The starting design is an antibody Fv directed at a FimD/PapC C-terminal domain-containing protein from Acinetobacter baumannii.

Target: MPTKNAVVKVKFDVVNGQNILASLKTADQQPLTLGAVIYNADKKNIGLVGLDGSAYITGAKPQETLVAKWGDDASEQCHFTLPALQPVNNGYAEAELNCVQ

Starting design: VH: QVQLKQSGAELVRPGASVKLSCKASGYTFTGYTINWLKKRPGQGLEWIARINAFNGKTYYNENFKDKATLTAEKSSSNVYMQLSSLTSEDSAVYFCARLPRFYLPSDLFVMDVWGTGTTVTVSS VL: DIVMTQSQKFMSTSGGDRVSITCKTSQNVGKYVAWFQQKPGQSPKLLIYSASNRYTGVSDRFTGSGSGTEFIFTISYAQSEDLADYFCHQTLSRPITFGAGTKLELK

In silico complex, binder last:
């Protein structure tokens, strides 16, 4: 639990993030690999790819470039850039994105 | 400064084993894989294996999976490669090199920092 | 395995000339090709990464181009300190593979 002295820092970090329900596809239009992990520029895990390339991404910054990773080779990673985020009434944005290598 | 410091030269007998070390410094060790390369005179470099410094997962070139074993110590930022059942064909210079774990469009995704190399000589 | 082919094992220079080295790959590797210089008794030194990007501190005499399956490394004005072995590697997928190298020699 944050102390009173730390409250401003914690609130600021939470307010700056957005939640996105993404549909991720490869260049050949196949759904991204089940179990791929999504990382932000700080290399923190902020999402996981589920069935049919779907991913719920939390705490993302507008227009951020993210990495989806399922191994250590370049062929086992790809990146995608978030669009300008427009939040919806239920607190998340939706996007269909190509993940490129 | 970013560097990979490798252990000194080894003179060994056929059939023996040797353990080579690669110590990383000046960067976040767990952000990279460490890859081992073999260089013989007149031949190109061969990739032996890699170890992910974050989770310890290893991958071996099929040609070396019965020859090499990689381990890592996160606490000391060391990676080790043991070579077993040595023959004259194992006489070479062995390099370690780092490769990032993550690809981003603006990042280097290349072996940018190499160790100084360790010469292994297997005397018949 | 992705085969990296450098067709020229040796190249000669009189100094001041343009030298080009080709690296062909057996599969499309996108831009995941780098070029290295290696002198006897030394570690490889990175010159070009991502096919065409010059590494920090590398002379603008060194350039790289290409994508997919064919990559070209060029020295625009060869000098005596450029006499070395030059090779490419790919980092698309394991096993990481290397060209056999091209030795640049004095005529």

Residues are numbered sequentially along each chain. Binder residues carry VH or VL, and unprefixed residues belong to the target. All structures and outcomes here are computed predictions of the interface, not measurements.

CDR-H3 lies across the target's strands, with VH F102 against Y39, K43 and K69, VH L104 on V67, and VH Y103 and VH P105 on H79. The other loops surround the target's D72–E76 segment: VH N52 hydrogen-bonds to D72, VH R50 and VL R94 form salt bridges with D73, and VL L92 pairs its backbone with A74 and S75.

## Candidate 1

Q: What do VH Y59R, VH L104A and VL R94W do to the starting design?

A: They make it a far poorer predicted binder, with no reliable placement. Tryptophan cannot replace VL R94's salt bridges to D73 and E76, and alanine offers V67 less surface. Either loss could contribute.

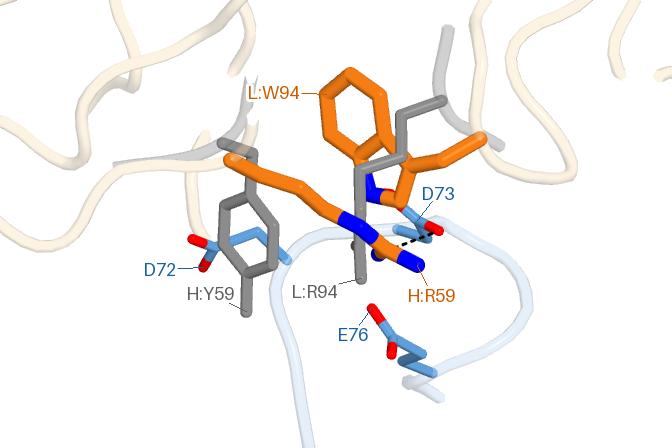
VL R94W and VH Y59R near D72, D73 and E76, with old side chains gray, new ones orange and target residues blue. Only one of the repeated predictions is pictured each time, with dashes for its possible hydrogen bonds; the text counts only contacts that most of the models share.

## Candidate 2

Q: How do VH R50K, VH R101L and VH L104F fare?

A: This candidate is superior by the score and becomes the working design. VH K50 keeps the D73 salt bridge, and VH L101 keeps the backbone hydrogen bonds to K69 and Q77. Where leucine met only V67, the broader VH F104 ring also reaches N40, A41, K43 and L66. That is a plausible source of the gain, though it is not tested alone.

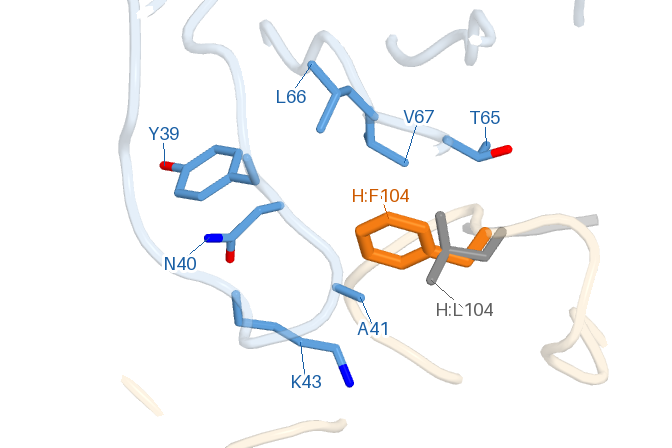
VH L104F beside N40, A41, K43, L66 and V67.

## Candidate 3

Q: What follows from VH F102P, VH F104S and VL S93Q?

A: The result is far inferior by the score, and its binding position is uncertain. Two rings that covered the surface around Y39 and V67 disappear together, probably mattering more than the change at peripheral VL S93.

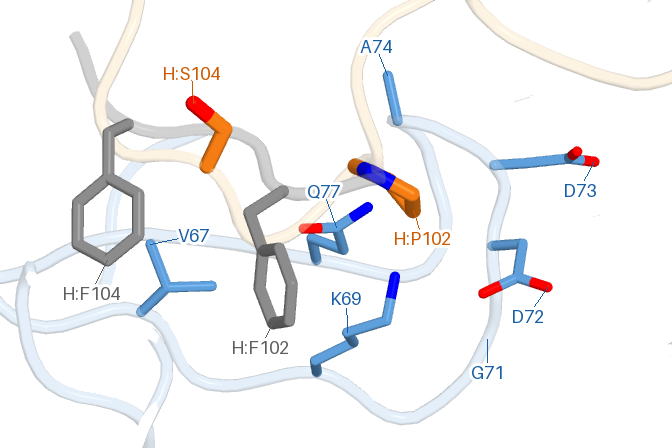
VH F104S and VH F102P laid onto the earlier pose, near V67, K69 and D72.

## Candidate 4

Q: And if VH F102P and VH F104S come with VH L101S?

A: This too is a far poorer predicted binder. The pose shifts: VH P102 rests on D72, VH S104 finds no lasting partner, and VH Y103 leaves Q77 and H79. The smaller side chains seem unable to hold CDR-H3 on the strands.

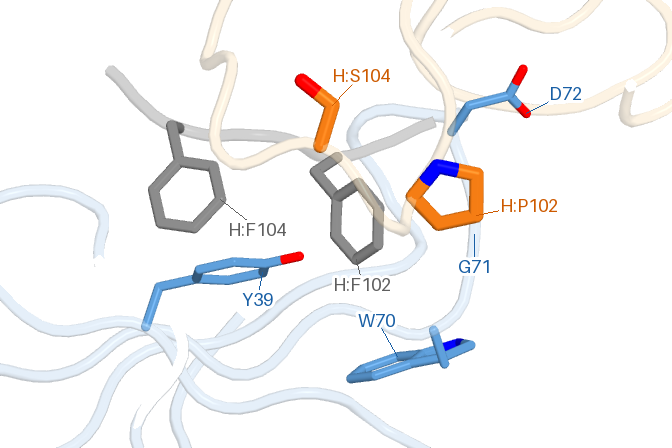
VH F102P and VH F104S near Y39 and D72, with the old binder laid onto the new pose.

## Candidate 5

Q: What is the effect of VH F102L, VH Y103T and VL L92A?

A: The candidate is inferior by the score. VH L102 keeps phenylalanine's partners, but VH T103, while hydrogen-bonding to Q77, no longer reaches H79. VL A92 retains only a backbone bond to S75, losing leucine's packing against A74 and S75. Reduced coverage is the likely cost.

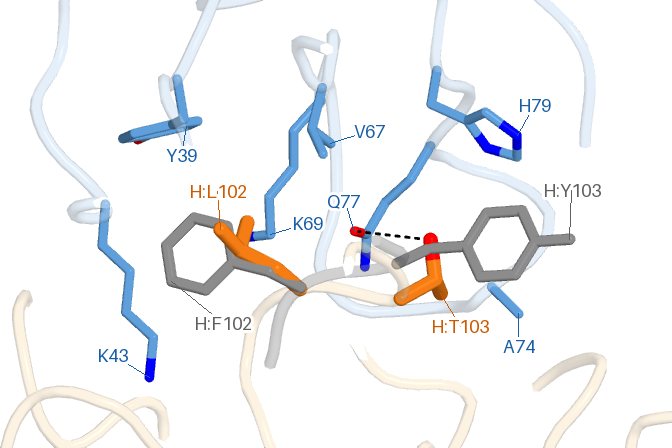
VH Y103T and VH F102L among Y39, K43, K69, Q77 and H79.

## Candidate 6

Q: How does the pair VH L101K and VL R94P compare?

A: It gives a poorer predicted binder. VH K101 preserves the backbone bonds to K69 and Q77. VL P94 still touches D73 but, lacking both charge and a backbone NH, loses the salt bridges and hydrogen bond, which probably explains the decline.

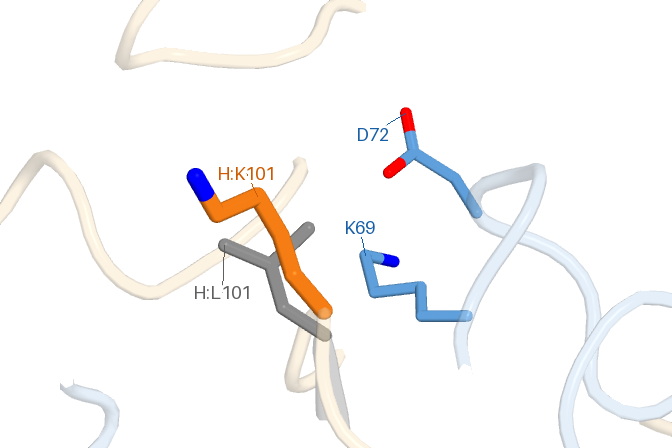
VH L101K near K69 and D72.

## Candidate 7

Q: What happens with VH Y103N and VL L92I?

A: The design becomes far inferior by the score and docks differently. VH N103 makes no sustained contact, and VL I92 leaves A74 and S75 to graze L34 and L51. Losing the ring on Q77 and H79 may destabilize the original arrangement.

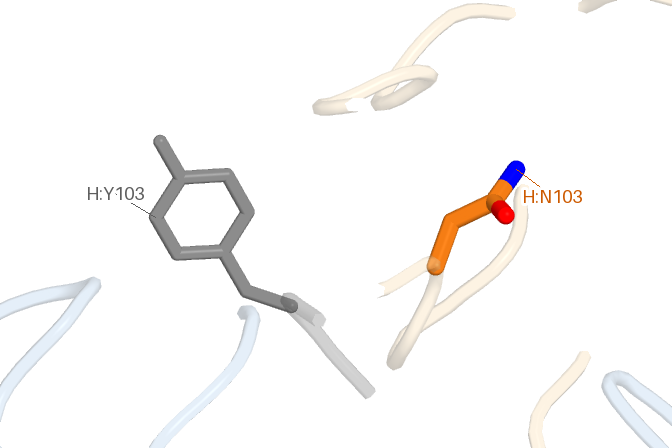
VH Y103N, with the old binder laid onto the new pose and no target residue close enough to draw.

## Candidate 8

Q: Where do VH N52K, VH Y103L and VL R94N lead?

A: They leave the score about level, and the working design stays. The binder, however, sits elsewhere. VH K52 trades D72 for S23, D52 and S54, VH L103 meets hydrophobic L34 and L48, and VL N94 hydrogen-bonds to D52. The tie therefore says little about these residues at the original site.

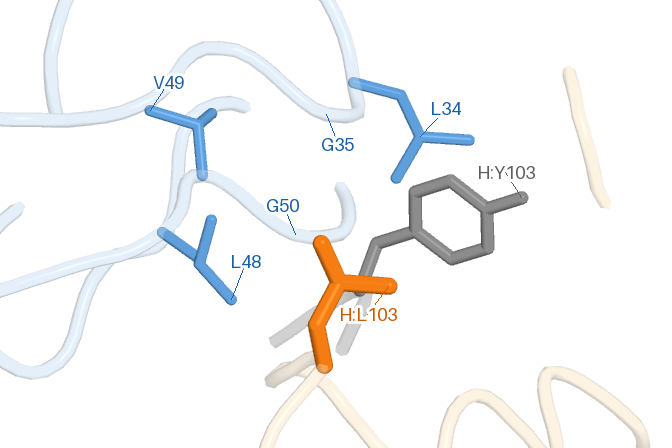
VH Y103L near L34 and L48, with the old binder laid onto the new pose.

## Candidate 9

Q: What comes of VH N52Y, VH F104Y and VL Y32I?

A: A far poorer predicted binder results, with no dependable pose. The substitutions put bulk where asparagine bonded to D72, add a hydroxyl to the ring by L66 and V67, and remove a ring from A74. Their effects cannot be separated.

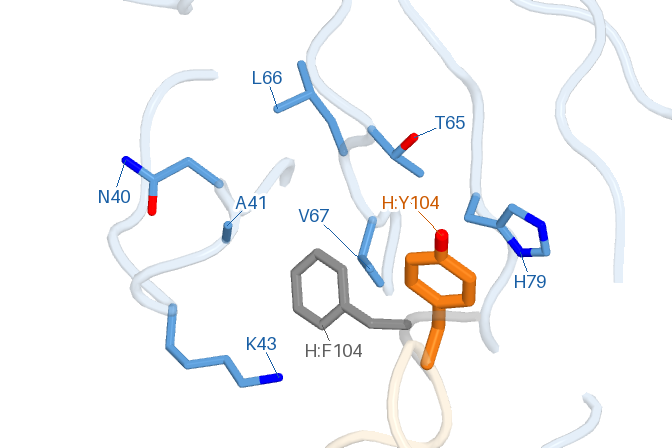
VH F104Y beside N40, A41, L66 and V67.

## Candidate 10

Q: How about VH F54Y with VL T91D?

A: This is a better predicted binder and the new working design. VH position 54 stays out of steady contact, and VL position 91 only brushes A74, before and after. VH K50 gains a hydrogen bond to the D72 backbone, but the substituted residues' own contacts do not explain the gain.

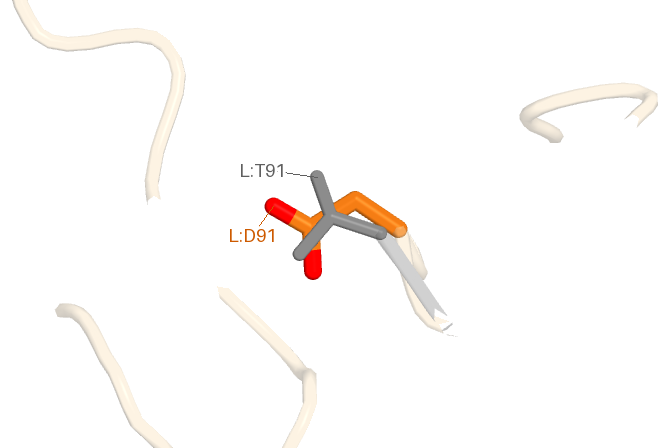
VL T91D, with no target residue close enough to draw.

## Candidate 11

Q: What do VH Y59P, VH F102R and VH F109P bring?

A: By the score, the candidate is far inferior, and its pose shifts. The prolines give up VH Y59's hydrogen bond to D72 and VH F109's contact with A74. VH R102 bonds to K69 through its backbone but loses the ring's packing, and its charge may sit badly near K43 and K69.

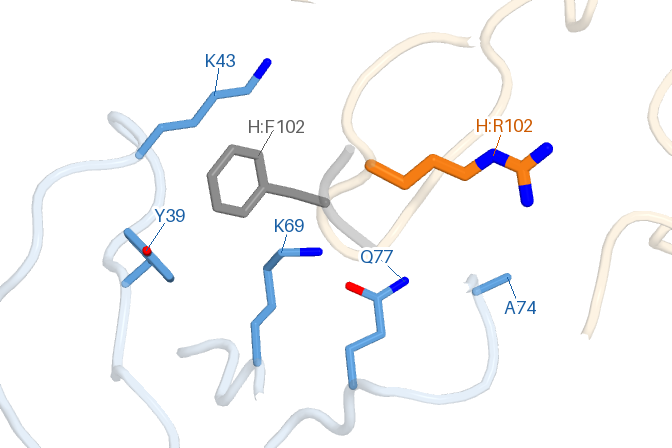
VH F102R near Y39, K43 and K69.

## Candidate 12

Q: What is the outcome of VH A53L with VH F102P?

A: The pair yields a far poorer predicted binder that cannot be placed reliably. VH A53 has no steady contact to lose, so suspicion falls on removing the ring from Y39, K43 and K69 in this version of the loop.

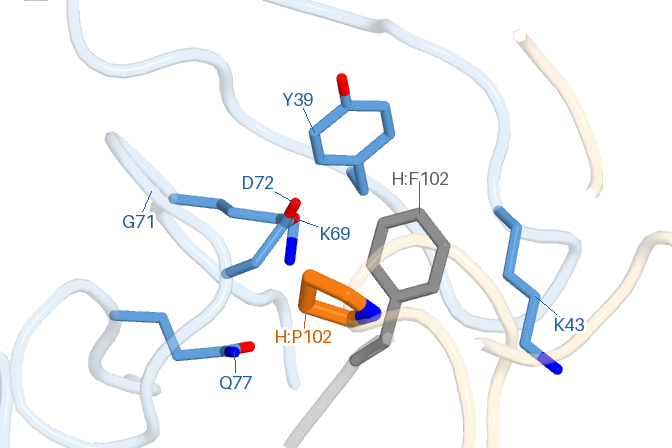
VH F102P laid onto the earlier pose, near Y39, K43 and K69.

## Candidate 13

Q: How do VH Y103D, VL S93M and VL R94W perform?

A: They are far inferior by the score, leaving the docking unresolved. A short acid replaces the ring on Q77 and H79, and the positive charge facing D73 and E76 disappears. Both are plausible causes.

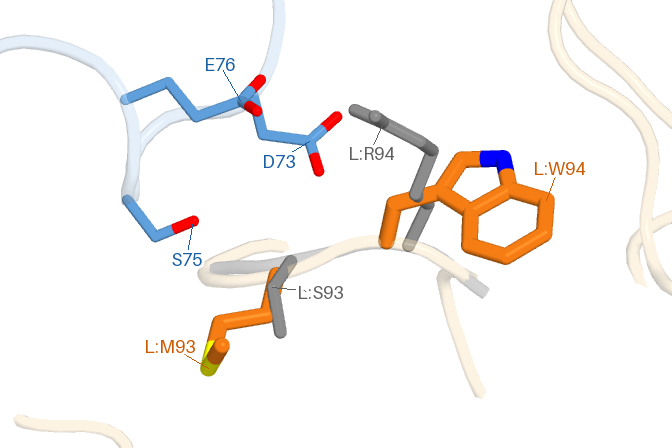
VL R94W and VL S93M laid onto the earlier pose, near D73, S75 and E76.

## Candidate 14

Q: What does VH F102P do alongside VL I96L?

A: Again the design is a far poorer predicted binder without a trustworthy pose. VL I96L is a conservative change at a position without steady contact, making the lost ring or proline's backbone constraint the likelier cause.

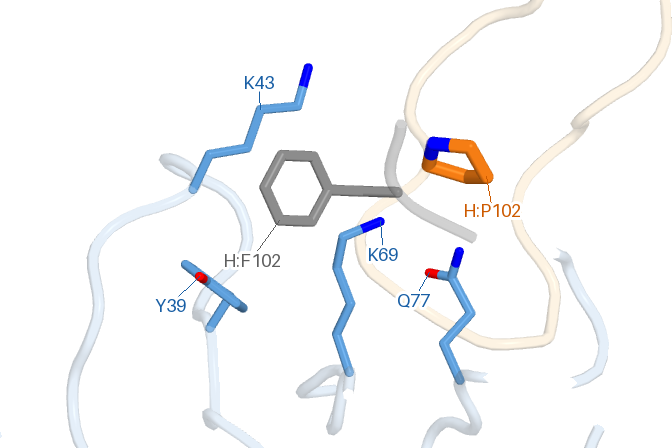
VH F102P laid onto the earlier pose, near Y39, K43, K69 and Q77.

## Candidate 15

Q: What if VH K50R, VH F104L and VL D91T restore three starting residues?

A: The candidate is far inferior by the score. In a shifted pose, VH R50 pairs with D52 instead of D73, VH L104 has no stable contact, and VL T91 skims L34. At least one of the replaced residues apparently helps hold the working design in place.

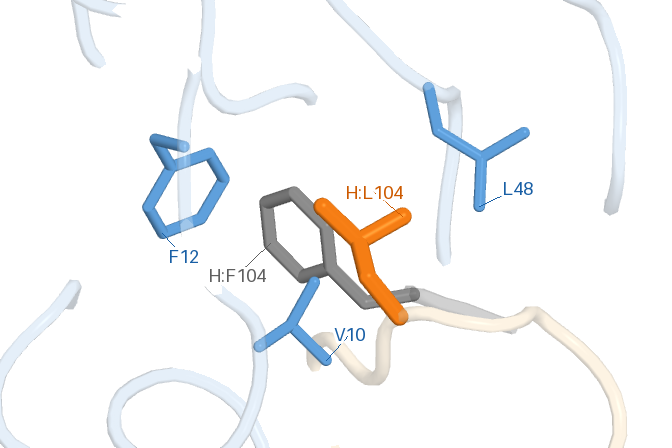
VH F104L near V10, F12 and L48, with the old binder laid onto the new pose.

## Candidate 16

Q: What results from VH A53L, VH F102P and VH L108D?

A: The trio makes a better predicted binder and becomes the working design. CDR-H3 rearranges its contacts. VH P102 lies against D72, A74 and Q77 and bonds to K69 through its backbone, while VH Y103 takes over Y39 and K43. VH L101 exchanges its backbone bonds for contact with D72.

Only VH L108D separates this from candidate 12, so it accounts for the reversal. Neither leucine nor aspartate there contacts the target steadily, which suggests an indirect effect, perhaps on loop shape.

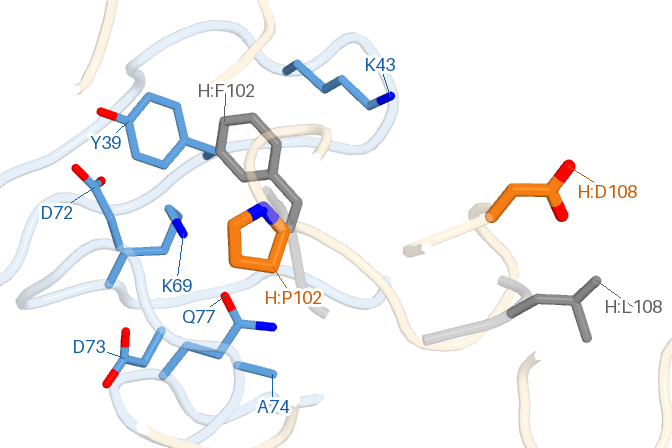
VH F102P and VH L108D with Y39, K43, K69, D72, A74 and Q77.

## Candidate 17

Q: What changes with VH F104W, VH P105T and VL L92I?

A: The design turns far inferior by the score. VH W104 keeps V67 and H79 and adds T65 but loses N40, A41 and L66, suggesting that the larger ring fits less well. VH T105 loses H79, and VL I92 keeps its backbone bonds without leucine's packing. All three may contribute.

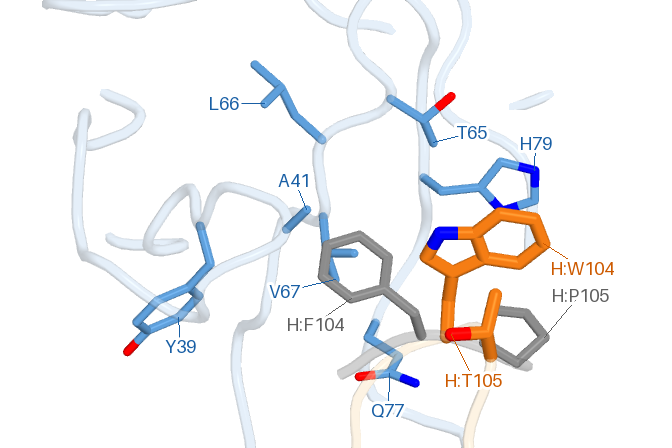
VH F104W and VH P105T near A41, T65, L66, V67 and H79.

## The resulting design

Candidate 16 is the best overall, a far better predicted binder than the start, with a confidently modelled interface. It carries VH R50K, A53L, F54Y, R101L, F102P, L104F and L108D, plus VL T91D.

Final design: VH: QVQLKQSGAELVRPGASVKLSCKASGYTFTGYTINWLKKRPGQGLEWIAKINLYNGKTYYNENFKDKATLTAEKSSSNVYMQLSSLTSEDSAVYFCARLPLPYFPSDDFVMDVWGTGTTVTVSS VL: DIVMTQSQKFMSTSGGDRVSITCKTSQNVGKYVAWFQQKPGQSPKLLIYSASNRYTGVSDRFTGSGSGTEFIFTISYAQSEDLADYFCHQDLSRPITFGAGTKLELK

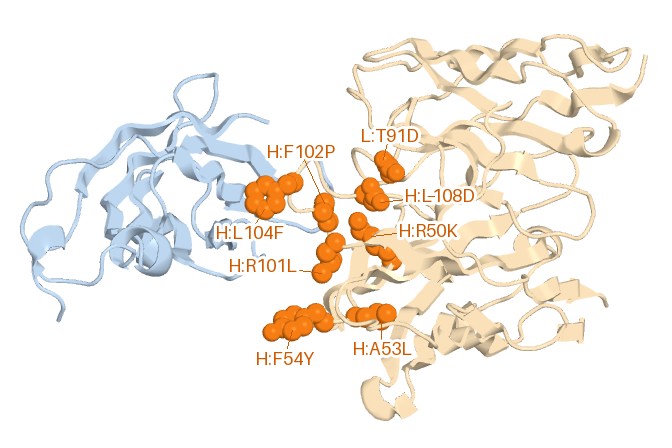
The whole final complex, with the target pale blue, the binder pale orange and side chains that differ from the start as orange spheres.

## What this target wants

On the strands and their adjoining loop, the predictions favor aromatic cover: phenylalanine at VH 104 over N40, A41, L66 and V67, and tyrosine at VH 103 over Y39, K43 and K69. VH P105 adds contact with H79, and VH D107 pairs with K43.

At the acidic loop, they favor positive charges at VH 50 and VL 94 for D73 and E76, and hydrogen-bonding side chains at VH 52 and VH 59 for D72. VL L92, VL Y32 and VH F109 supply packing around A74.

The predictions disfavor designs that shrink or enlarge the VH 104 ring, put small polar residues at VH 103, or remove VL R94's charge at this site, although each change is tested only in combination. Proline at VH 102 is favored only alongside VH D108, so a contact residue is best judged together with the rest of its loop.